# Mutating a minibinder against tetrahydromethanopterin S-methyltransferase subunit A

Target sequence: MPETDRKILKVKPPPEYPPEDGSYLRGNDLSPAAVCVLLHTFYDKIPPYLKELVKTSIESGAALAGYLQTENVGIEKIICNIVANPNIRYLIVCGVESSGHQPGQTLQALVDNGVDEKRMIIGAEAPTPYLYNIPLEAIKRFRKQITLVNLALLEDVTLARRPEVIKEAVRCCYQEEPTQFMRWTLYDLGAFPEEALCFKITWRIEKPWAVLSQKEAEIIKKLDKEIERTRQKKEKRKEDEELLKLLKPQNSSK

Starting binder sequence: MWDRDEEEQQIRMFFYNMYFKVWDYQRELIEKGDYDEEDKEELRELFNILIDLYEELIEEAKRRR

Backbone model:
């Protein structure tokens, strides 16, 4: 009998959803899709065409749509917000990859390989791809709950910047029947069958003047010293490289 | 599930703020167009120092319970 029960089960997210604040818009809480717009600039210089991707994502029916800049904190926030809404089964990645942070490559590595015992994302090429501020169970839940639709890895990277492509991806996630979208087969899987996981990691950003303990003050001094040592080491390296250029022959001809 | 103990949360928030200090240094290098593979390794070393300090603080807080 081919006409089976085709109800797509949805759940109401908890009142705390989305638990992390950020540069995102909230749309349909029952949507199967969230959209992550890779951001290669800083938040005060977001190009209009990337802002259009966020707007189009929400208008097309995404549950959340926002920017991802960093390979660590940004990904932790995405995980927190997604696992708090079991209805979200797809994360669509679009926008422009940052060469320094490589958050799109890092997200793909996370989904493919997970993390090691130090919470480092296995196979990530970014410098600090650590998910240290969230529990391992949240990471495992994220990897089970969503399928990554990573448009930033397509041969034609311009497809990741076209609002109509994002709109079509979201539309395919809404379908009751398997629907082909490029190399992905998308449809509305319904809510993930486990309860929402809801927690917050970014308290200090809202209260930067909290009083420090003596131990915390010592750690700040150590960190500042190590950063300065690293900066001075780089400056010396650049000076040595400049000296080598001045010592090289200018003309190697006869 | 990790513990929501207030002291552990405070240590995590403190470490998160310090995390932004390392990130600000990386941002500085990228904005200058002066970010290479050796810089990636130096940032990993800096971050590993932070991880070690964070783990020590968390474990100490757990032992005091």
């Amino acid at each position: 009998m081919p006409e089976t029960d085709r109800k797509i089960l949805k759940v109401k997210p908890p009142p705390e959803y989305p638990p992390e604040d950020g540069s995102y818009l909230r749309g349909n809480d029952l949507s199967p899709a969230a959209v992550c717009v890779l951001l290669h600039t800083f938040y005060d210089k977001i190009p209009p065409y990337l802002k259009e991707l966020v707007k189009t994502s929400i208008e097309s029916g995404a549950a959340l749509a926002g920017y991802l800049q960093t390979e660590n904190v940004g990904i932790e926030k995405i995980i927190c917000n997604i696992v708090a809404n079991p209805n979200i089964r797809y994360l669509i990645v679009c926008g422009v990859e940052s060469s320094g942070h490589q958050p799109g490559q890092t997200l793909q590595a996370l989904v493919d390989n997970g993390v090691d015992e130090k919470r480092m994302i296995i196979g990530a090429e970014a410098p600090t791809p650590y998910l240290y501020n969230i529990p391992l169970e949240a990471i495992k839940r994220f990897r089970k709950q969503i399928t990554l639709v990573n448009l930033a890895l397509l041969e034609d990277v311009t497809l990741a910047r076209r609002p109509e492509v994002i709109k079509e991806a979201v539309r395919c996630c809404y379908q009751e029947e398997p629907t082909q979208f490029m190399r992905w087969t998308l449809y509305d899987l319904g809510a993930f069958p486990e309860e929402a996981l809801c927690f917050k990691i970014t308290w200090r950003i809202e209260k930067p003047w909290a009083v420090l303990s003596q131990k915390e003050a010592e750690i700040i001094k150590k960190l500042d010293k190590e950063i300065e040592r690293t900066r001075q080491k780089k400056e010396k390296r650049k000076e040595d490289e400049e000296l080598l250029k001045l010592l090289k022959p200018q003309n190697s001809s006869k | 599930m990790w513990d929501r103990d207030e002291e552990e949360q405070q240590i995590r928030m403190f470490f998160y703020n310090m995390y932004f200090k390392v990130w600000d240094y990386q941002r500085e290098l990228i904005e200058k167009g002066d970010y290479d593979e050796e810089d990636k390794e130096e940032l990993r070393e800096l971050f590993n120092i932070l991880i070690d300090l964070y783990e020590e603080l968390i474990e100490e807080a757990k032992r005091r319970r």

The target is tetrahydromethanopterin S-methyltransferase subunit A from the TACK group. The site combines loops, including those around Asn72, His101 and Pro127, with a long helix that presents hydrophobic Ile219, Leu223 and Ile227, followed by basic Lys233, Lys234 and Arg237. The 65-residue binder lays two helices across it.

Nothing here is measured: every structure and every effect on binding is a model's prediction. Each mutant is made from the parent, meaning the best design so far, and compared with it.

## F47L

Phe47, in the binder's second helix, rests against target Thr128 and Tyr130. True or false: F47L strengthens predicted binding.

False; predicted binding gets weaker, and the parent stays. The mutant cannot be placed reliably, so its contacts are unknown. Leucine may be too small to replace the aromatic ring against this loop.

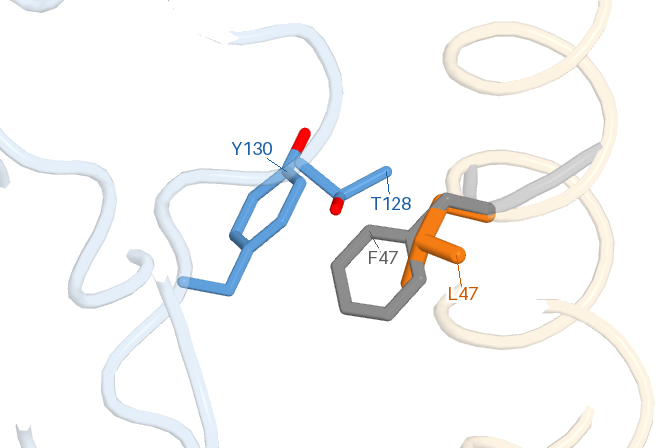
F47L beside target Thr128 and Tyr130, with the old side chain gray, the new one orange and target residues blue. Here and below, any dashes link polar atoms that lie close in one sampled model; the text follows the consensus of the predictions, so the two can differ.

## R4D, E28L, E42D and I51E

Binder loop residue Arg4 has no lasting contact, while Glu28 in the first helix forms a salt bridge with target Arg231. In the second helix, Glu42 touches target Thr230 and Lys233, and Ile51 touches target Tyr130 and Tyr132. Do these mutations bring about stronger binding than the parent's?

No, modelled binding weakens greatly, and all are dropped. No dependable pose emerges. Removing a salt bridge and putting charge against aromatic rings could both hurt, but neither is isolated here.

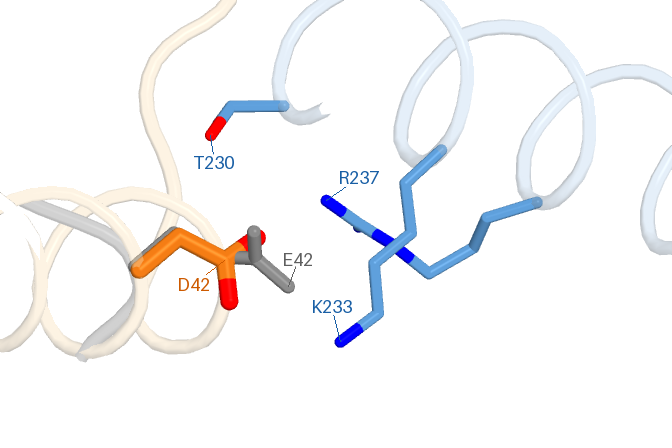
E42D with target Thr230, Lys233 and Arg237, the mutant overlaid on the parent's pose.

## N17R, R27D, E31R and E42D

In the binder's first helix, Asn17 grazes target Ile205, and Arg27 and Glu31 lie against target Phe42. Binder Glu42 meets target Thr230 and Lys233. Do these mutations leave the target more firmly bound?

Yes, more firmly in the prediction, and this mutant becomes the parent. Asp42 forms a salt bridge with target Lys233, Arg17 brushes more of the Ile205 loop, and Asp27 and Arg31 stay on Phe42. The new charge pair may help, although no single mutation can take the credit.

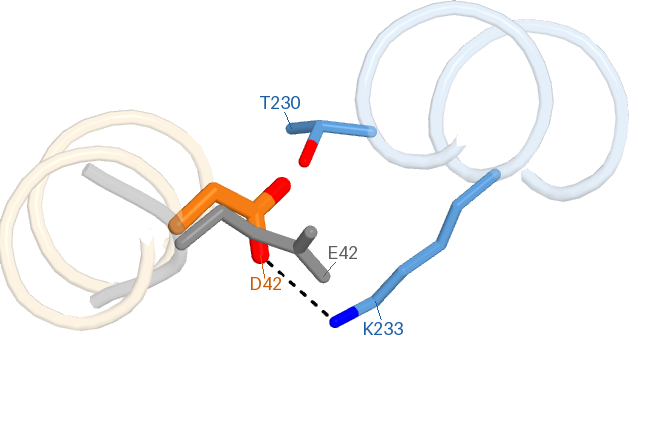
E42D with target Thr230 and Lys233.

## L46Y

Leu46, in the binder's second helix, nestles against target Glu226, Ile227 and Thr230. True or false: L46Y strengthens predicted binding.

False; it gets far weaker in the model, so Leu46 stays. There is no trustworthy pose to inspect, but tyrosine is plausibly too bulky for this spot between helices.

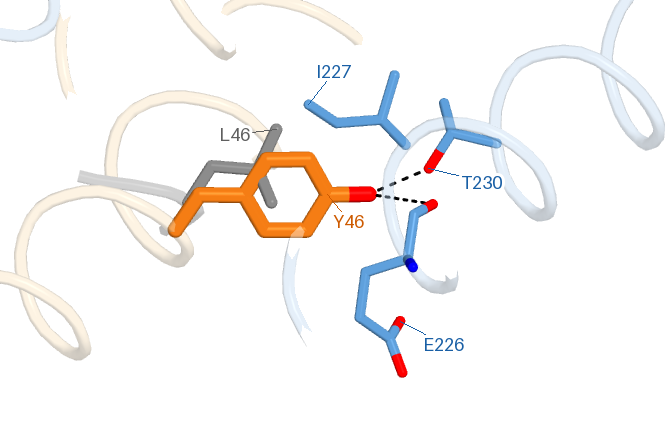
L46Y with target Glu226, Ile227 and Thr230.

## K40E

Lys40, early in the binder's second helix, hydrogen-bonds to target Gln102 and touches Pro127. Does K40E bring about stronger binding than the parent's?

No, computed binding weakens, and Lys40 is kept. Glu40 still touches Pro127 but loses the hydrogen bond, and binder Tyr35 loses its bond to the backbone of target Gly100. The position probably benefits from a hydrogen-bond donor, which a carboxylate is not.

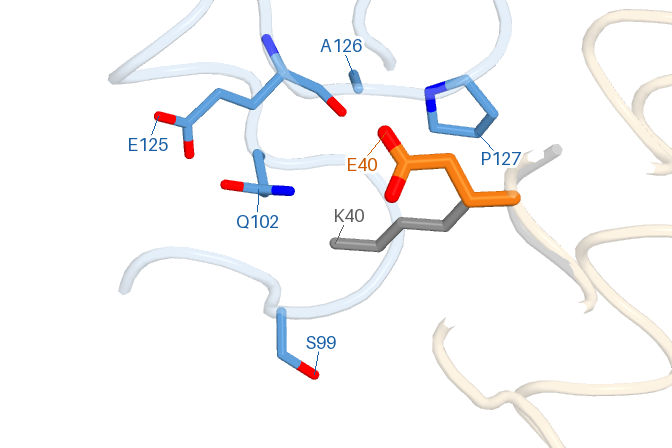
K40E with target Ser99, Gln102, Glu125, Ala126 and Pro127.

## W23D

Trp23, in the binder's first helix, leans on target His101. Would you expect W23D to leave the target more firmly bound?

Yes, the predicted hold is firmer, and W23D joins the parent. Asp23 only skims His101, binder Ile30 moves from target Gly100 to Phe42, and binder Leu50 loses touch with target Leu223. These contacts do not readily explain the gain.

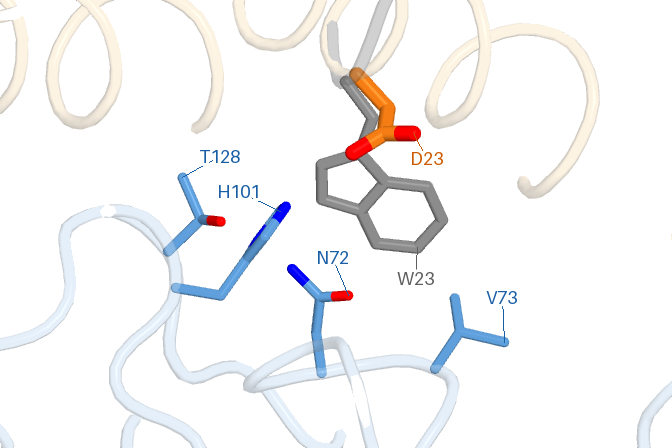
W23D with target Asn72, Val73, His101 and Thr128.

## I51K

Ile51, in the binder's second helix, sits against target Tyr132. True or false: I51K strengthens predicted binding.

False; predicted binding falls sharply, and the parent stands. Lys51 finds no stable partner, the binder shifts, and its Tyr16 loses contact with target Val73 and Glu76. A hydrophobic side chain at position 51 seems to help seat the binder.

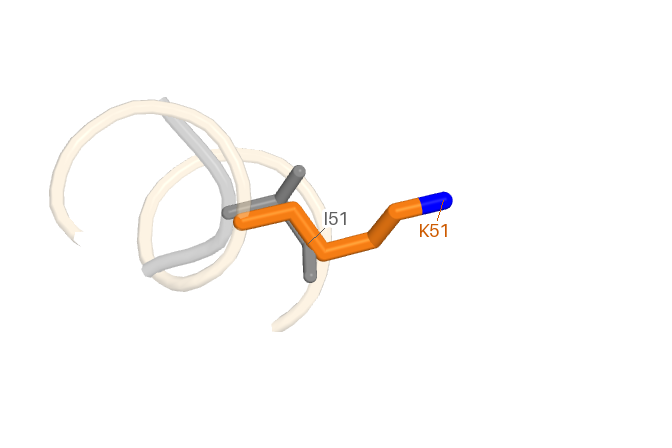
I51K, with the parent overlaid on the mutant's pose.

## R4K, D42L, R44N and L53N

Binder Arg4 still lacks a steady partner. In the second helix, Asp42 touches target Thr230 and pairs with Lys233 and Arg237, Arg44 touches target Pro127, and Leu53 meets target Ile219, Lys222 and Leu223. Do these mutations bring about stronger binding?

No, modelled binding is much weaker, and none is kept. The mutant's placement is uncertain. Losing the charge at 42 or the hydrophobic surface at 53 could be responsible, but the effects cannot be separated.

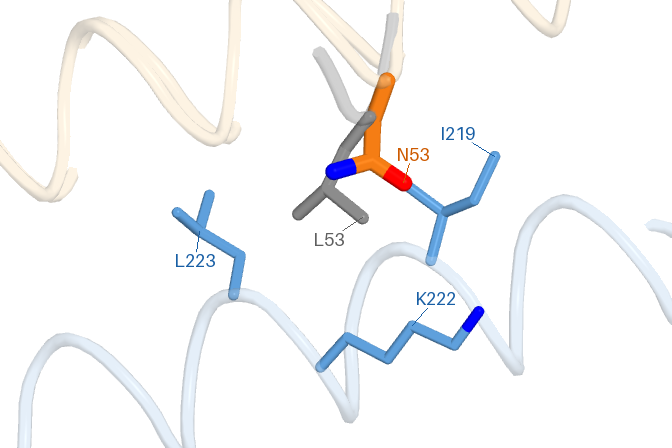
L53N with target Ile219, Lys222 and Leu223, the mutant overlaid on the parent's pose.

## M18Q

Met18, in the binder's first helix, presses against target Leu223. Does M18Q leave the target more firmly bound than the parent does?

No, less firmly by prediction, so Met18 remains. Gln18 makes only glancing contact with target Ile220 and Leu223, and binder Lys21 and Tyr25 lose packing along the same target helix. A polar amide probably suits this greasy strip less than methionine does.

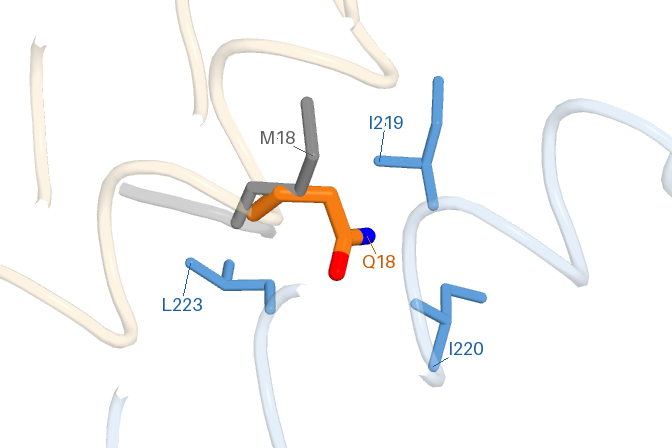
M18Q with target Ile219, Ile220 and Leu223.

## W2V, R4H, R12L and Q26Y

In the binder's opening loop, Trp2 covers target Pro135, Glu137, Leu197 and Phe199, while Arg4 is unengaged. In the first helix, Arg12 grazes target Asn133, and Gln26 grazes target Gly100, His101 and Pro127. True or false: these mutations strengthen predicted binding.

False; computed binding gets weaker, and the parent is unchanged. Leu12 settles on Asn133, and Tyr26 hydrogen-bonds to the backbone of Gly100 and His101, yet neither Val2 nor His4 holds the target. Losing the tryptophan may outweigh the new contacts, though it is not tested alone.

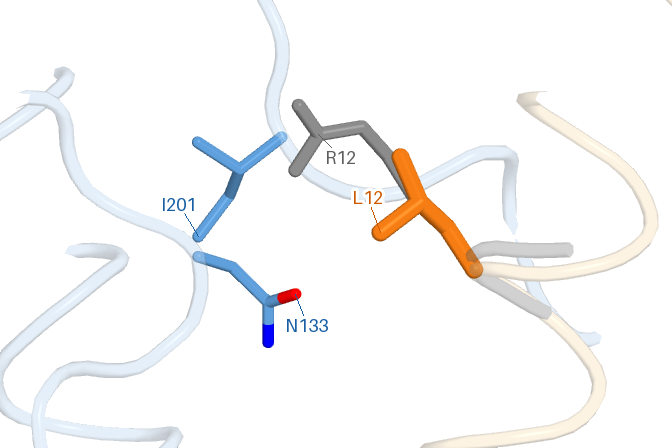
R12L with target Asn133 and Ile201.

## Q26E

Binder Gln26 lightly touches target Gly100, His101 and Pro127 from the first helix. Does Q26E bring about stronger binding than the parent's?

No, predicted binding weakens greatly, and Gln26 stays. Glu26 lies close to target Glu71. Since the side chain hardly changes in size, repulsion between the negative charges is the likely cause.

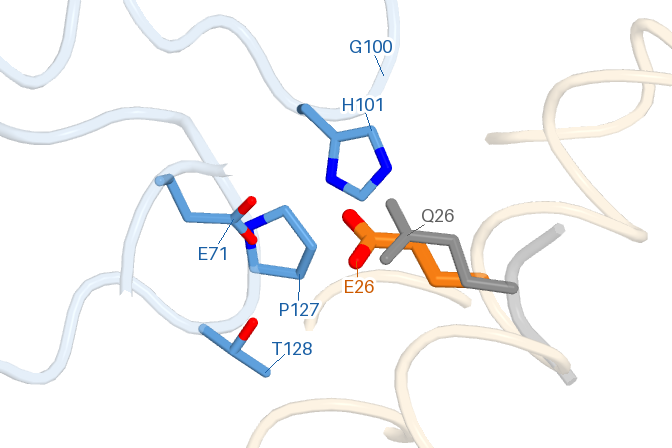
Q26E with target Glu71, Gly100, His101, Pro127 and Thr128.

## F14Y

Phe14, in the binder's first helix, fits among target Leu212, Glu216, Ile219 and Ile220. Is the target held more firmly with F14Y?

No, less firmly in the model, and Phe14 is retained. Tyr14 keeps Leu212 and hydrogen-bonds to the backbone of target Ala210, but gives up its packing on the target helix. That bond apparently fails to repay the lost hydrophobic contact.

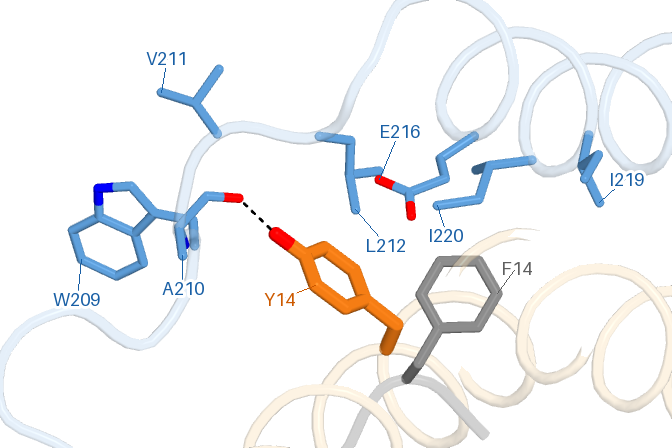
F14Y with target residues including Ala210, Leu212, Glu216, Ile219 and Ile220.

## E56F

Glu56, late in the binder's second helix, forms salt bridges with target Lys215 and Lys222. True or false: E56F strengthens predicted binding.

False; binding is predicted to be far weaker, so Glu56 stays. Phe56 makes no lasting contact, and distant packing, such as binder Ile30 on target Phe42, also disappears. The charge pairs probably help anchor this end of the helix.

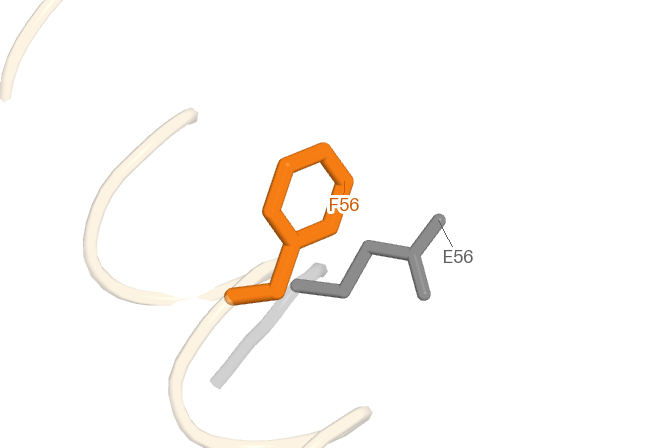
E56F, with the parent overlaid on the mutant's pose.

## Y16W

Tyr16, in the binder's first helix, lies against target Val73, Asn133 and Thr202 and hydrogen-bonds to Glu76 and Asn133. Does Y16W bring about stronger binding?

No, computed binding weakens, and the parent keeps Tyr16. Trp16 still touches Val73 and Asn133 but loses Thr202 and the hydrogen bonds. This suggests that the tyrosine hydroxyl is worth more here than a larger ring.

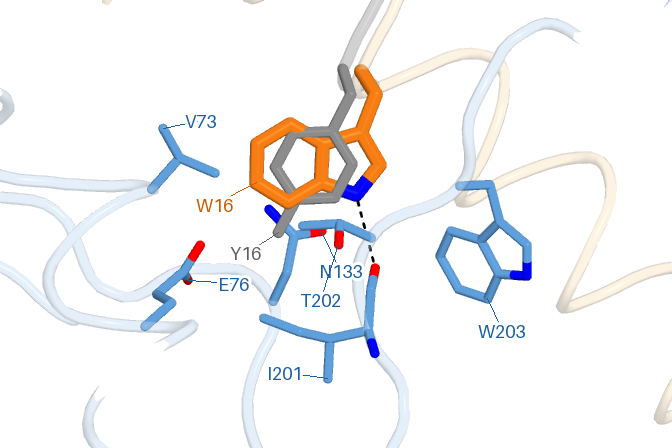
Y16W with target residues including Val73, Glu76, Asn133 and Thr202.

## Y19L

Tyr19, in the binder's first helix, touches target Asn72 and Val73 and hydrogen-bonds to Asn72. Does Y19L leave the target more firmly bound?

Yes, far more firmly by prediction, and the mutation is carried forward. Leu19 keeps only the packing on Asn72. Binder Gln26 now rests on target His101 and binder Asp27 hydrogen-bonds to it. The smaller side chain may let the helix settle against that loop, although the contacts do not fully explain so large a gain.

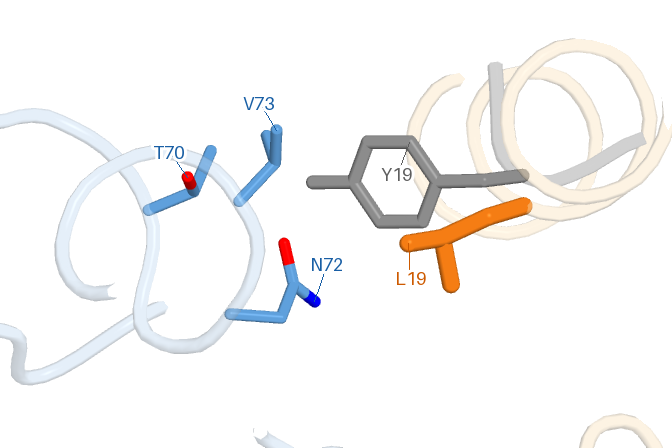
Y19L with target Thr70, Asn72 and Val73.

## What this target wants from a binder

The best design carries N17R, Y19L, W23D, R27D, E31R and E42D, and is predicted to bind far better than the starting one.

Its sequence: MWDRDEEEQQIRMFFYRMLFKVDDYQDELIRKGDYDEEDKEDLRELFNILIDLYEELIEEAKRRR

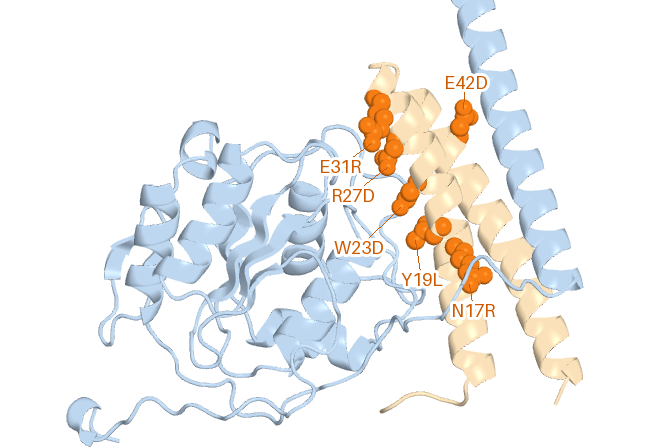
The final complex, with the target pale blue, the binder pale orange and side chains that differ from the start as orange spheres.

Along the target's long helix, the predictions favor hydrophobic binder residues: Phe14, Met18, Leu46 and, less certainly, Leu53. They also favor acids facing its lysines and arginines, most clearly Glu56, with Asp42 supported only by combined mutations.

Against the target's loops, they favor an aromatic Phe47, a hydrophobic Ile51, hydrogen-bond donors at Tyr16 and Lys40, a neutral Gln26 and possibly the large ring of Trp2. At binder positions 19 and 23, leucine and aspartate do better than the original aromatics.

The predictions argue against extra bulk at binder position 46, charge at 51, added polarity at 14 or 18, and an acid beside target Glu71. They also suggest weighing any new hydrogen bond against the packing given up to make it.